An exposed phenylalanine on a β-strand marked the site this nanobody addressed on its target, an ACT domain-containing protein from a Deltaproteobacteria bacterium. Every structure here was modeled, and every statement about binding is a prediction drawn from those models, not a measurement.

Target sequence: METLKQLAVFVANRPGTLAQVCQRLAENGVNILGLSVADAVDHAVLRFVVDKPAVALHVLGDAGLLVVDSDIIALQLPNRPGQLSELGRIFAEAGINIEYAYGGMGAPDRIGTLFVKVADIEKAREAVAKSGLETPGK

Starting nanobody: QVQLVETGGGLVQPGGSLRLSCTASGFTVYSNDMTWYRQAPGKQRELVAVILAREDKSNYTDSVRGRFTISRDNTKNMVYLQMNSLKPEDTAVYYCNVFGSGSWGQGTQVTVSS

Backbone model:
């Protein structure tokens, strides 16, 4: 389990806005590790996990975008039936609410990366470590 | 059942201050991204401030950064916008919202006389 920075980018809900944000990150050597788009009537929130969060925050802020950073956990999970149910059970027993999650589990039987937003990251770290939830011998 | 009621607007001189309040019902302000928007006459509604769900992390558009502060009181289920160093270009109807909602309150008029 890793703790990474997520960037929440609040943008006008217009065609091409996602592409422009992604292009600006690419022009500055920032690689996107995870992306979620939550569409709304007037605006969208783009959630990015990137390899260079400090660079991304600076670049997008200089472009006049409204960006807020926060901590998110990254889990390496195999793509098997019941794996997400097991995550849900482990966190529920530990009293951890999953606020949202995104990412991909990949092809069947391959390792995927799931990004999970929780309030108490250290509690989540302890629960994951005790459970063996992440794939052994990844 | 979601309701948002904005108050605290009024007429103020340039350089003055106002504190806008937003009373929320039907949801908790703690668990949602909360926003302030404004709409000047003849213009589109624009986002001016955001505060993230479950965190005290916020940000602002460049035109208000350093002058406006968004905050919330989770026990009263309220969101605030402290507006300092007001300018005539800040004249608008101000709305709070749950980010992503299509439902708007009546807003509160802020008028900064030139």
């Amino acid at each position: 389990m890793e703790t990474l920075k997520q960037l929440a980018v609040f943008v006008a809900n217009r065609p091409g806005t996602l592409a422009q944000v992604c292009q600006r990150l690419a022009e500055n050597g920032v690689n996107i590790l995870g992306l979620s788009v939550a569409d709304a009537v007037d605006h969208a929130v783009l959630r990015f996990v990137v390899d260079k969060p400090a660079v991304a925050l600076h670049v997008l802020g200089d472009a006049g975008l409204l960006v807020v950073d926060s901590d998110i956990i990254a889990l390496q999970l195999p793509n098997r039936p019941g794996q997400l149910s097991e995550l849900g059970r482990i966190f529920a027993e530990a009293g951890i609410n999953i606020e949202y999650a995104y990412g991909g589990m990949g092809a069947p039987d391959r390792i995927g990366t799931l990004f999970v937003k929780v309030a108490d990251i250290e509690k989540a770290r302890e629960a994951v470590a005790k459970s063996g939830l992440e794939t052994p011998g990844k | 059942q979601v309701q948002l009621v904005e108050t605290g607007g009024g007429l103020v001189q340039p350089g003055g201050s106002l504190r806008l309040s937003c009373t929320a019902s039907g949801f908790t302000v703690y668990s949602n991204d909360m926003t302030w928007y404004r709409q000047a006459p003849g213009k589109q509604r624009e986002l001016v401030a955001v505060i993230l769900a479950r965190e005290d992390k916020s940000n602002y558009t460049d035109s208000v950064r350093g002058r406006f502060t968004i905050s919330r009181d989770n026990t009263k289920n309220m969101v605030y916008l402290q507006m300092n160093s007001l300018k005539p270009e800040d004249t608008a109807v101000y709305y709070c919202n749950v980010f992503g909602s299509g439902s708007w309150g009546q807003g509160t008029q802020v008028t900064v006389s030139s």

Numbering runs sequentially along each chain, without an antibody scheme. The phenylalanine, target F10, lay against binder D33, V50, L52 and F99. Binder D33 also formed a salt bridge with target R47, and binder Y37 hydrogen-bonded to target H43. Each variant was made from, and compared with, the template, meaning the best design so far.

## Variant 1: E55T

E55T, in CDR2, lowered predicted affinity, so the starting design remained the template. Binder E55 had formed a salt bridge with target K117, which a short, neutral threonine cannot make. That loss is a plausible cause, although the variant could not be placed reliably on the target.

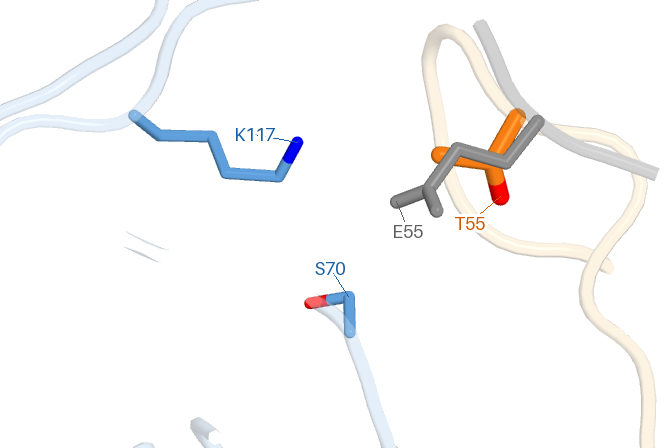
E55T near target S70 and K117, with the old side chain gray, the new one orange and target residues blue. Here and below, any dashes link polar atoms that lie close in one sampled model; the text follows the consensus of the predictions, so the two can differ.

## Variant 2: R54Y

Predicted affinity was higher with R54Y, also in CDR2, and this variant became the template. Arginine had rested against target E99, whereas tyrosine reached both E99 and Y100, suggesting that a flat ring suited this patch. Elsewhere, binder E55 gained a hydrogen bond to target S70, and binder T61 met target L66.

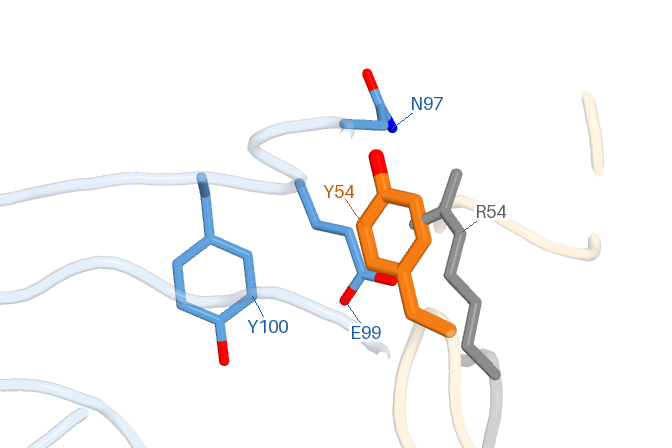
R54Y beside target N97, E99 and Y100.

## Variant 3: V50I

The CDR2 edit V50I gave lower predicted affinity and was dropped. Both side chains touched target F10 and L66, so the contacts did not explain the difference. Isoleucine's extra carbon may have been awkward to accommodate.

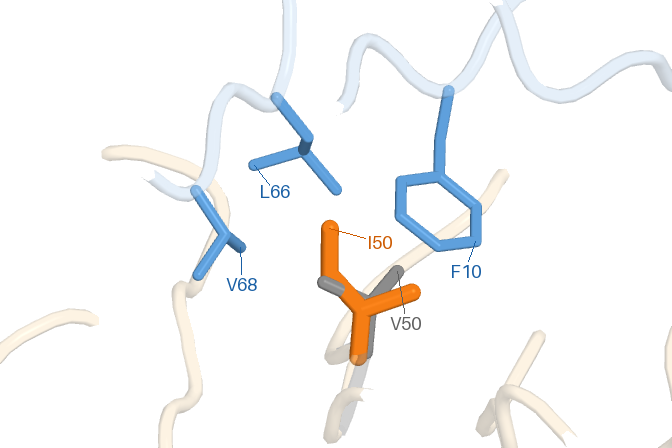
V50I among target F10, L66 and V68.

## Variant 4: G102L

In CDR3, G102L lowered predicted affinity and was not kept. Glycine had grazed target V41, while leucine found no consistent partner. The edit may have restricted the loop without burying the added hydrophobic surface.

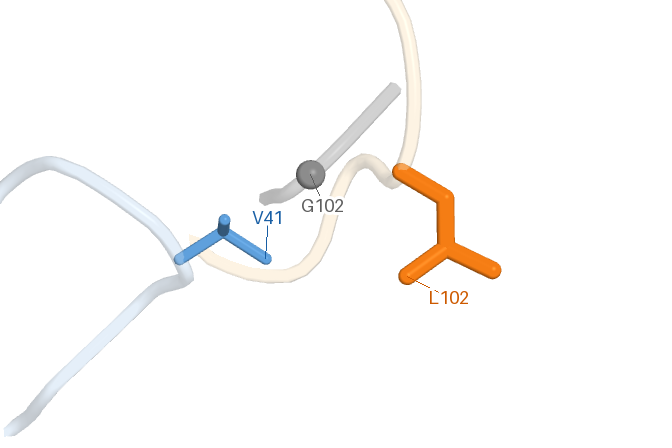
G102L with target V41.

## Variant 5: Y54D

With Y54D, predicted affinity was far lower, and the template kept its tyrosine. The ring had lain against target E99 and Y100; the aspartate variant yielded no trustworthy binding arrangement. Removing that packing while bringing a negative charge toward target E99 probably imposed two costs at once.

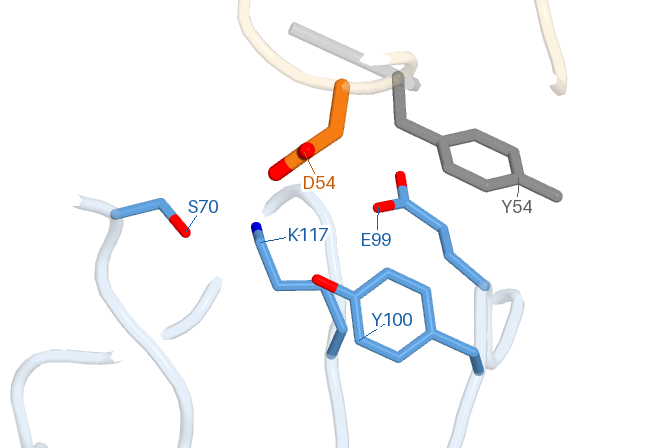
Y54D, laid onto the template's pose, with target S70, E99, Y100 and K117.

## Variant 6: F99Q

F99Q, in CDR3, raised predicted affinity, giving a new template carrying R54Y/F99Q. Phenylalanine had contacted target F10, H43, A44 and V45, but glutamine retained only V45. Contacts alone did not explain the gain. A rigid ring can touch many neighbors and still fit poorly, so a flexible side chain may have eased crowding.

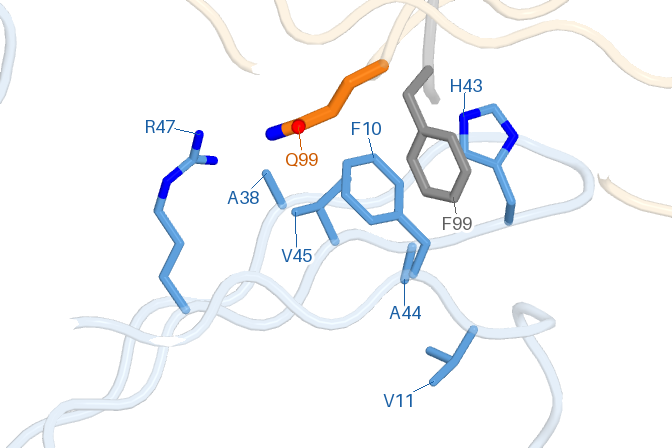
F99Q amid target F10, H43, A44, V45 and their neighbors.

## Variant 7: K57T

Predicted affinity fell sharply with the CDR2 edit K57T, which was discarded. Despite sitting near the like-charged target K5, lysine had hydrogen-bonded to the backbone of target D69 and leaned on S70. Threonine touched target V68 instead, while binder V50 picked up target L66. Lysine's reach and hydrogen bond apparently outweighed any repulsion.

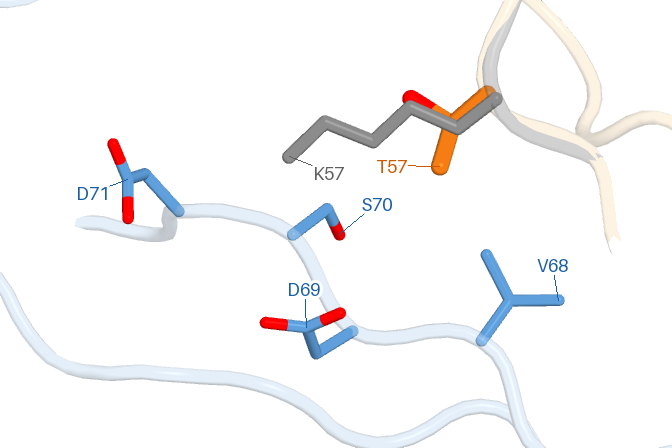
K57T alongside target V68, D69, S70 and D71.

## Variant 8: Y54G

Y54G left predicted affinity far below the template's and was rejected. In this template, tyrosine hydrogen-bonded to the backbone of target E99 as well as covering E99 and Y100. Glycine only brushed E99, and binder L52 lost contact with target F10. Since no charge was introduced, the result pointed to the value of the tyrosine itself.

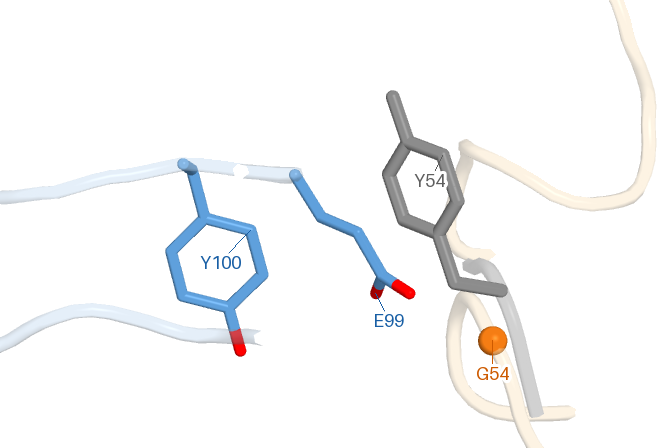
Y54G with target E99 and Y100.

## Variant 9: S101D

S101D, in CDR3, left predicted affinity essentially unchanged, and the template stood. Serine had skimmed target A40 and V41; aspartate skimmed only A40. The position seemed too peripheral for the added charge to matter.

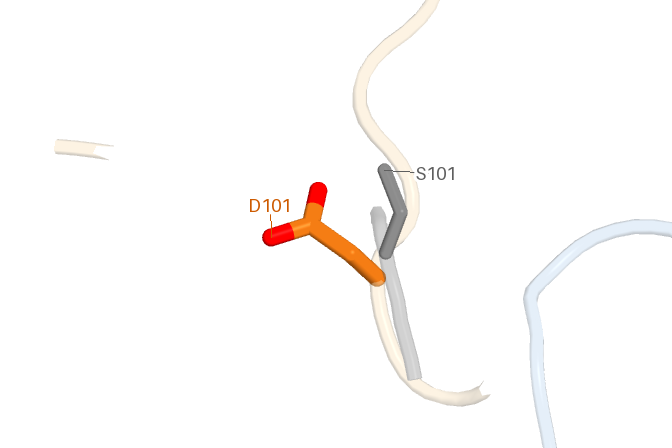
S101D, with no target residue close enough to be drawn.

## Variant 10: L52M

Lower predicted affinity followed L52M in CDR2, so leucine stayed. Methionine preserved leucine's contacts with target F10 and V68 and added A8, which left the decline unexplained. Branched leucine may have matched this hydrophobic surface better, with less flexibility to lose on binding.

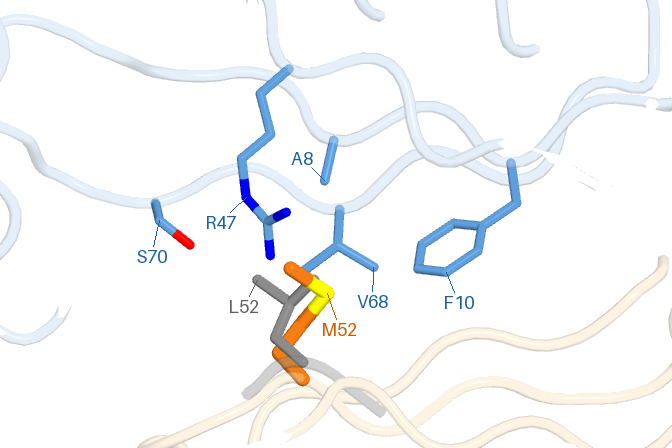
L52M near target A8, F10 and V68.

## Variant 11: Y54R

The reversion Y54R made predicted affinity much lower and was not adopted. Arginine still lay against target E99, but lacked tyrosine's backbone hydrogen bond and its contact with target Y100. Binder E55 also lost its hydrogen bond to target S70. A positive charge near a glutamate was apparently no substitute for these interactions.

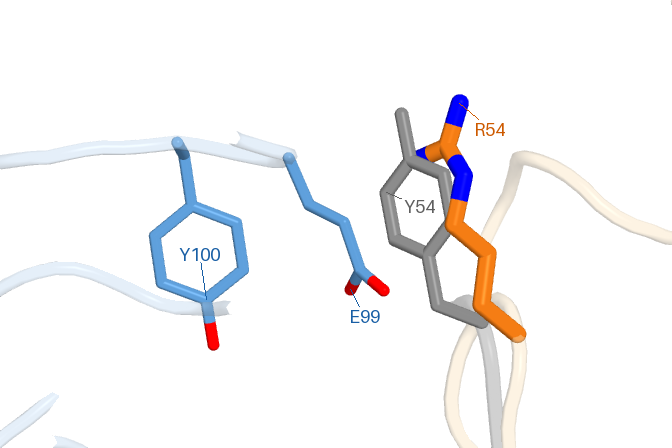
Y54R beside target E99 and Y100.

## Variant 12: G100R

Predicted affinity held about level with G100R in CDR3, and the template kept glycine. Faint contact with target D39 and A40 became faint contact with A40 alone, while binder Q99 gained target H43. Arginine formed no salt bridge with target D39, which may be why its charge brought no benefit.

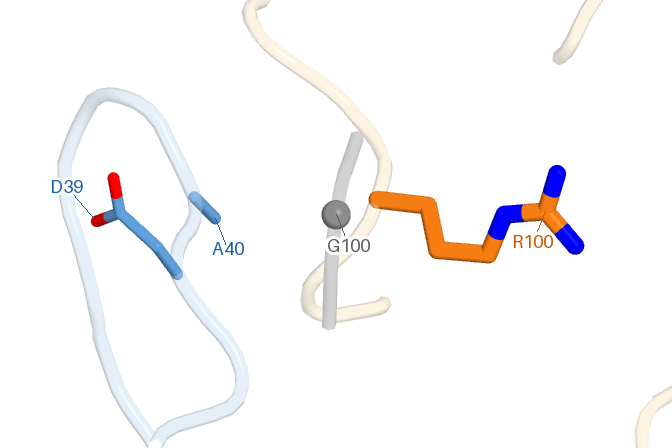
G100R near target D39 and A40.

## Variant 13: G102S

G102S made little difference to predicted affinity and was not carried forward. Serine settled against target V41, which glycine had only grazed, but binder Y37 lost its hydrogen bond to target H43. The two effects may have canceled, with small serine tolerated where leucine had been costly.

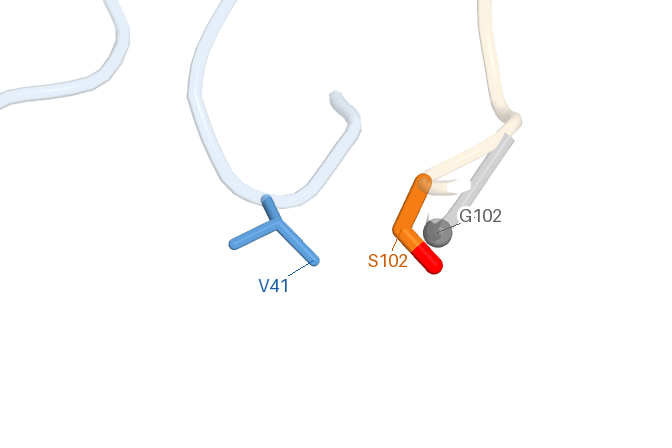
G102S next to target V41.

## Variant 14: Q99M

With Q99M, predicted affinity was about the same, so glutamine remained. Methionine kept the contact with target V45 and added H43 and A44, while binder V50 met target L66. Because polar and nonpolar chains fared alike, glutamine's advantage over phenylalanine probably came from shape or flexibility more than polarity.

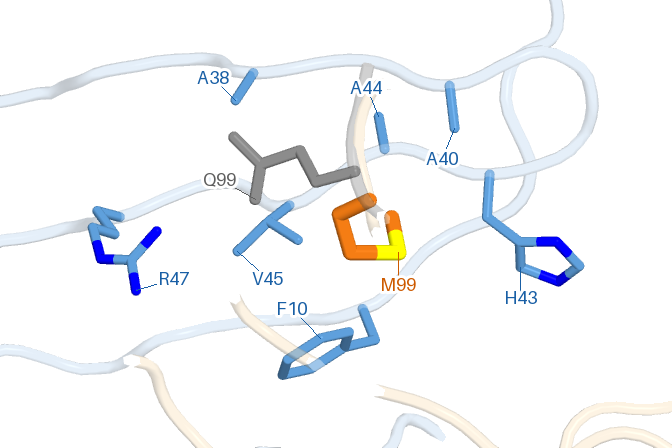
Q99M amid target F10, H43, A44, V45 and nearby residues.

## Variant 15: N97G

N97G, at the base of CDR3, produced no clear shift in predicted affinity, and the template was retained. Asparagine had rested on target H43, whereas glycine made no lasting contact; binder V50 again gained target L66. Asparagine's contact appeared to be either minor or easily offset.

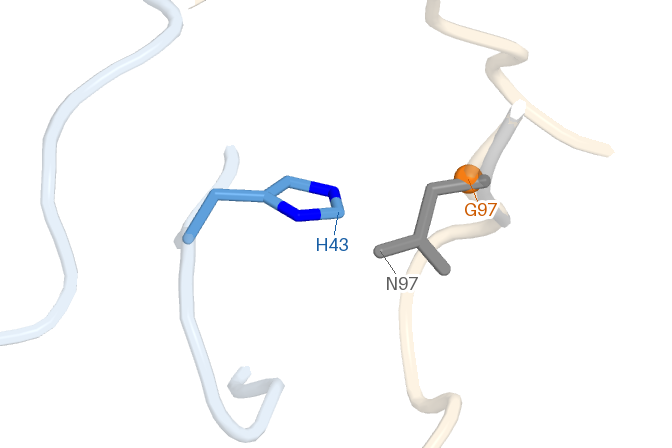
N97G with target H43.

## Variant 16: N97S

Predicted affinity for N97S roughly matched the template's, and the edit was left out. Serine also gave up the contact with target H43, this time with no gain elsewhere, suggesting that this contact contributed little.

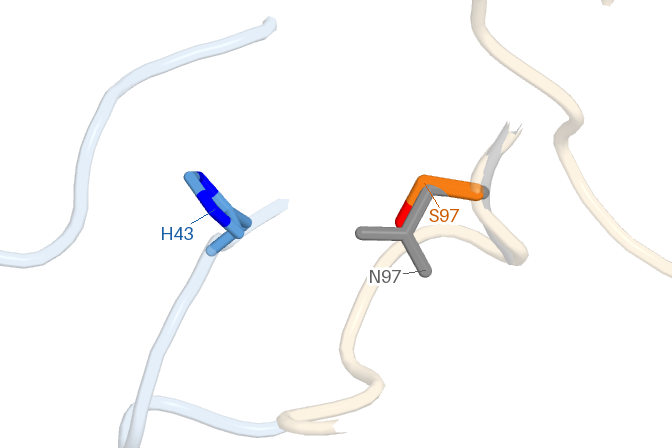
N97S with target H43.

## What the predictions favored

The best design was variant 6, carrying R54Y/F99Q. Its predicted affinity was far higher than the starting nanobody's, although confidence in its modeled interface was only moderate.

Final nanobody: QVQLVETGGGLVQPGGSLRLSCTASGFTVYSNDMTWYRQAPGKQRELVAVILAYEDKSNYTDSVRGRFTISRDNTKNMVYLQMNSLKPEDTAVYYCNVQGSGSWGQGTQVTVSS

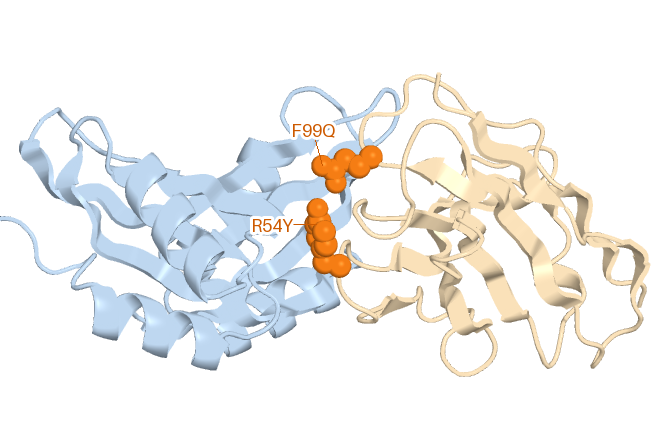
The final complex, with the target pale blue, the binder pale orange and the R54Y/F99Q side chains as orange spheres.

The predictions were most sensitive to CDR2. They favored tyrosine at binder position 54, covering target E99 and Y100; lysine at 57, reaching the backbone of target D69; and glutamate at 55, pairing with target K117. Against target F10, they preferred valine to isoleucine at binder 50 and leucine to methionine at 52.

In CDR3, they favored a flexible glutamine or methionine over phenylalanine at binder 99, beside target V45, and a small residue at 102. Binder positions 97, 100 and 101 tolerated the edits tried. The final model also paired binder D33 with target R47, binder Y37 with target H43, and binder R45 and W104 with target D42, but those positions were never edited.

On these predictions, the things to avoid were replacing the tyrosine at binder 54, shortening the charged side chains at 55 and 57, and adding hydrophobic bulk at 50 or 102. Touching more target residues did not reliably raise predicted affinity.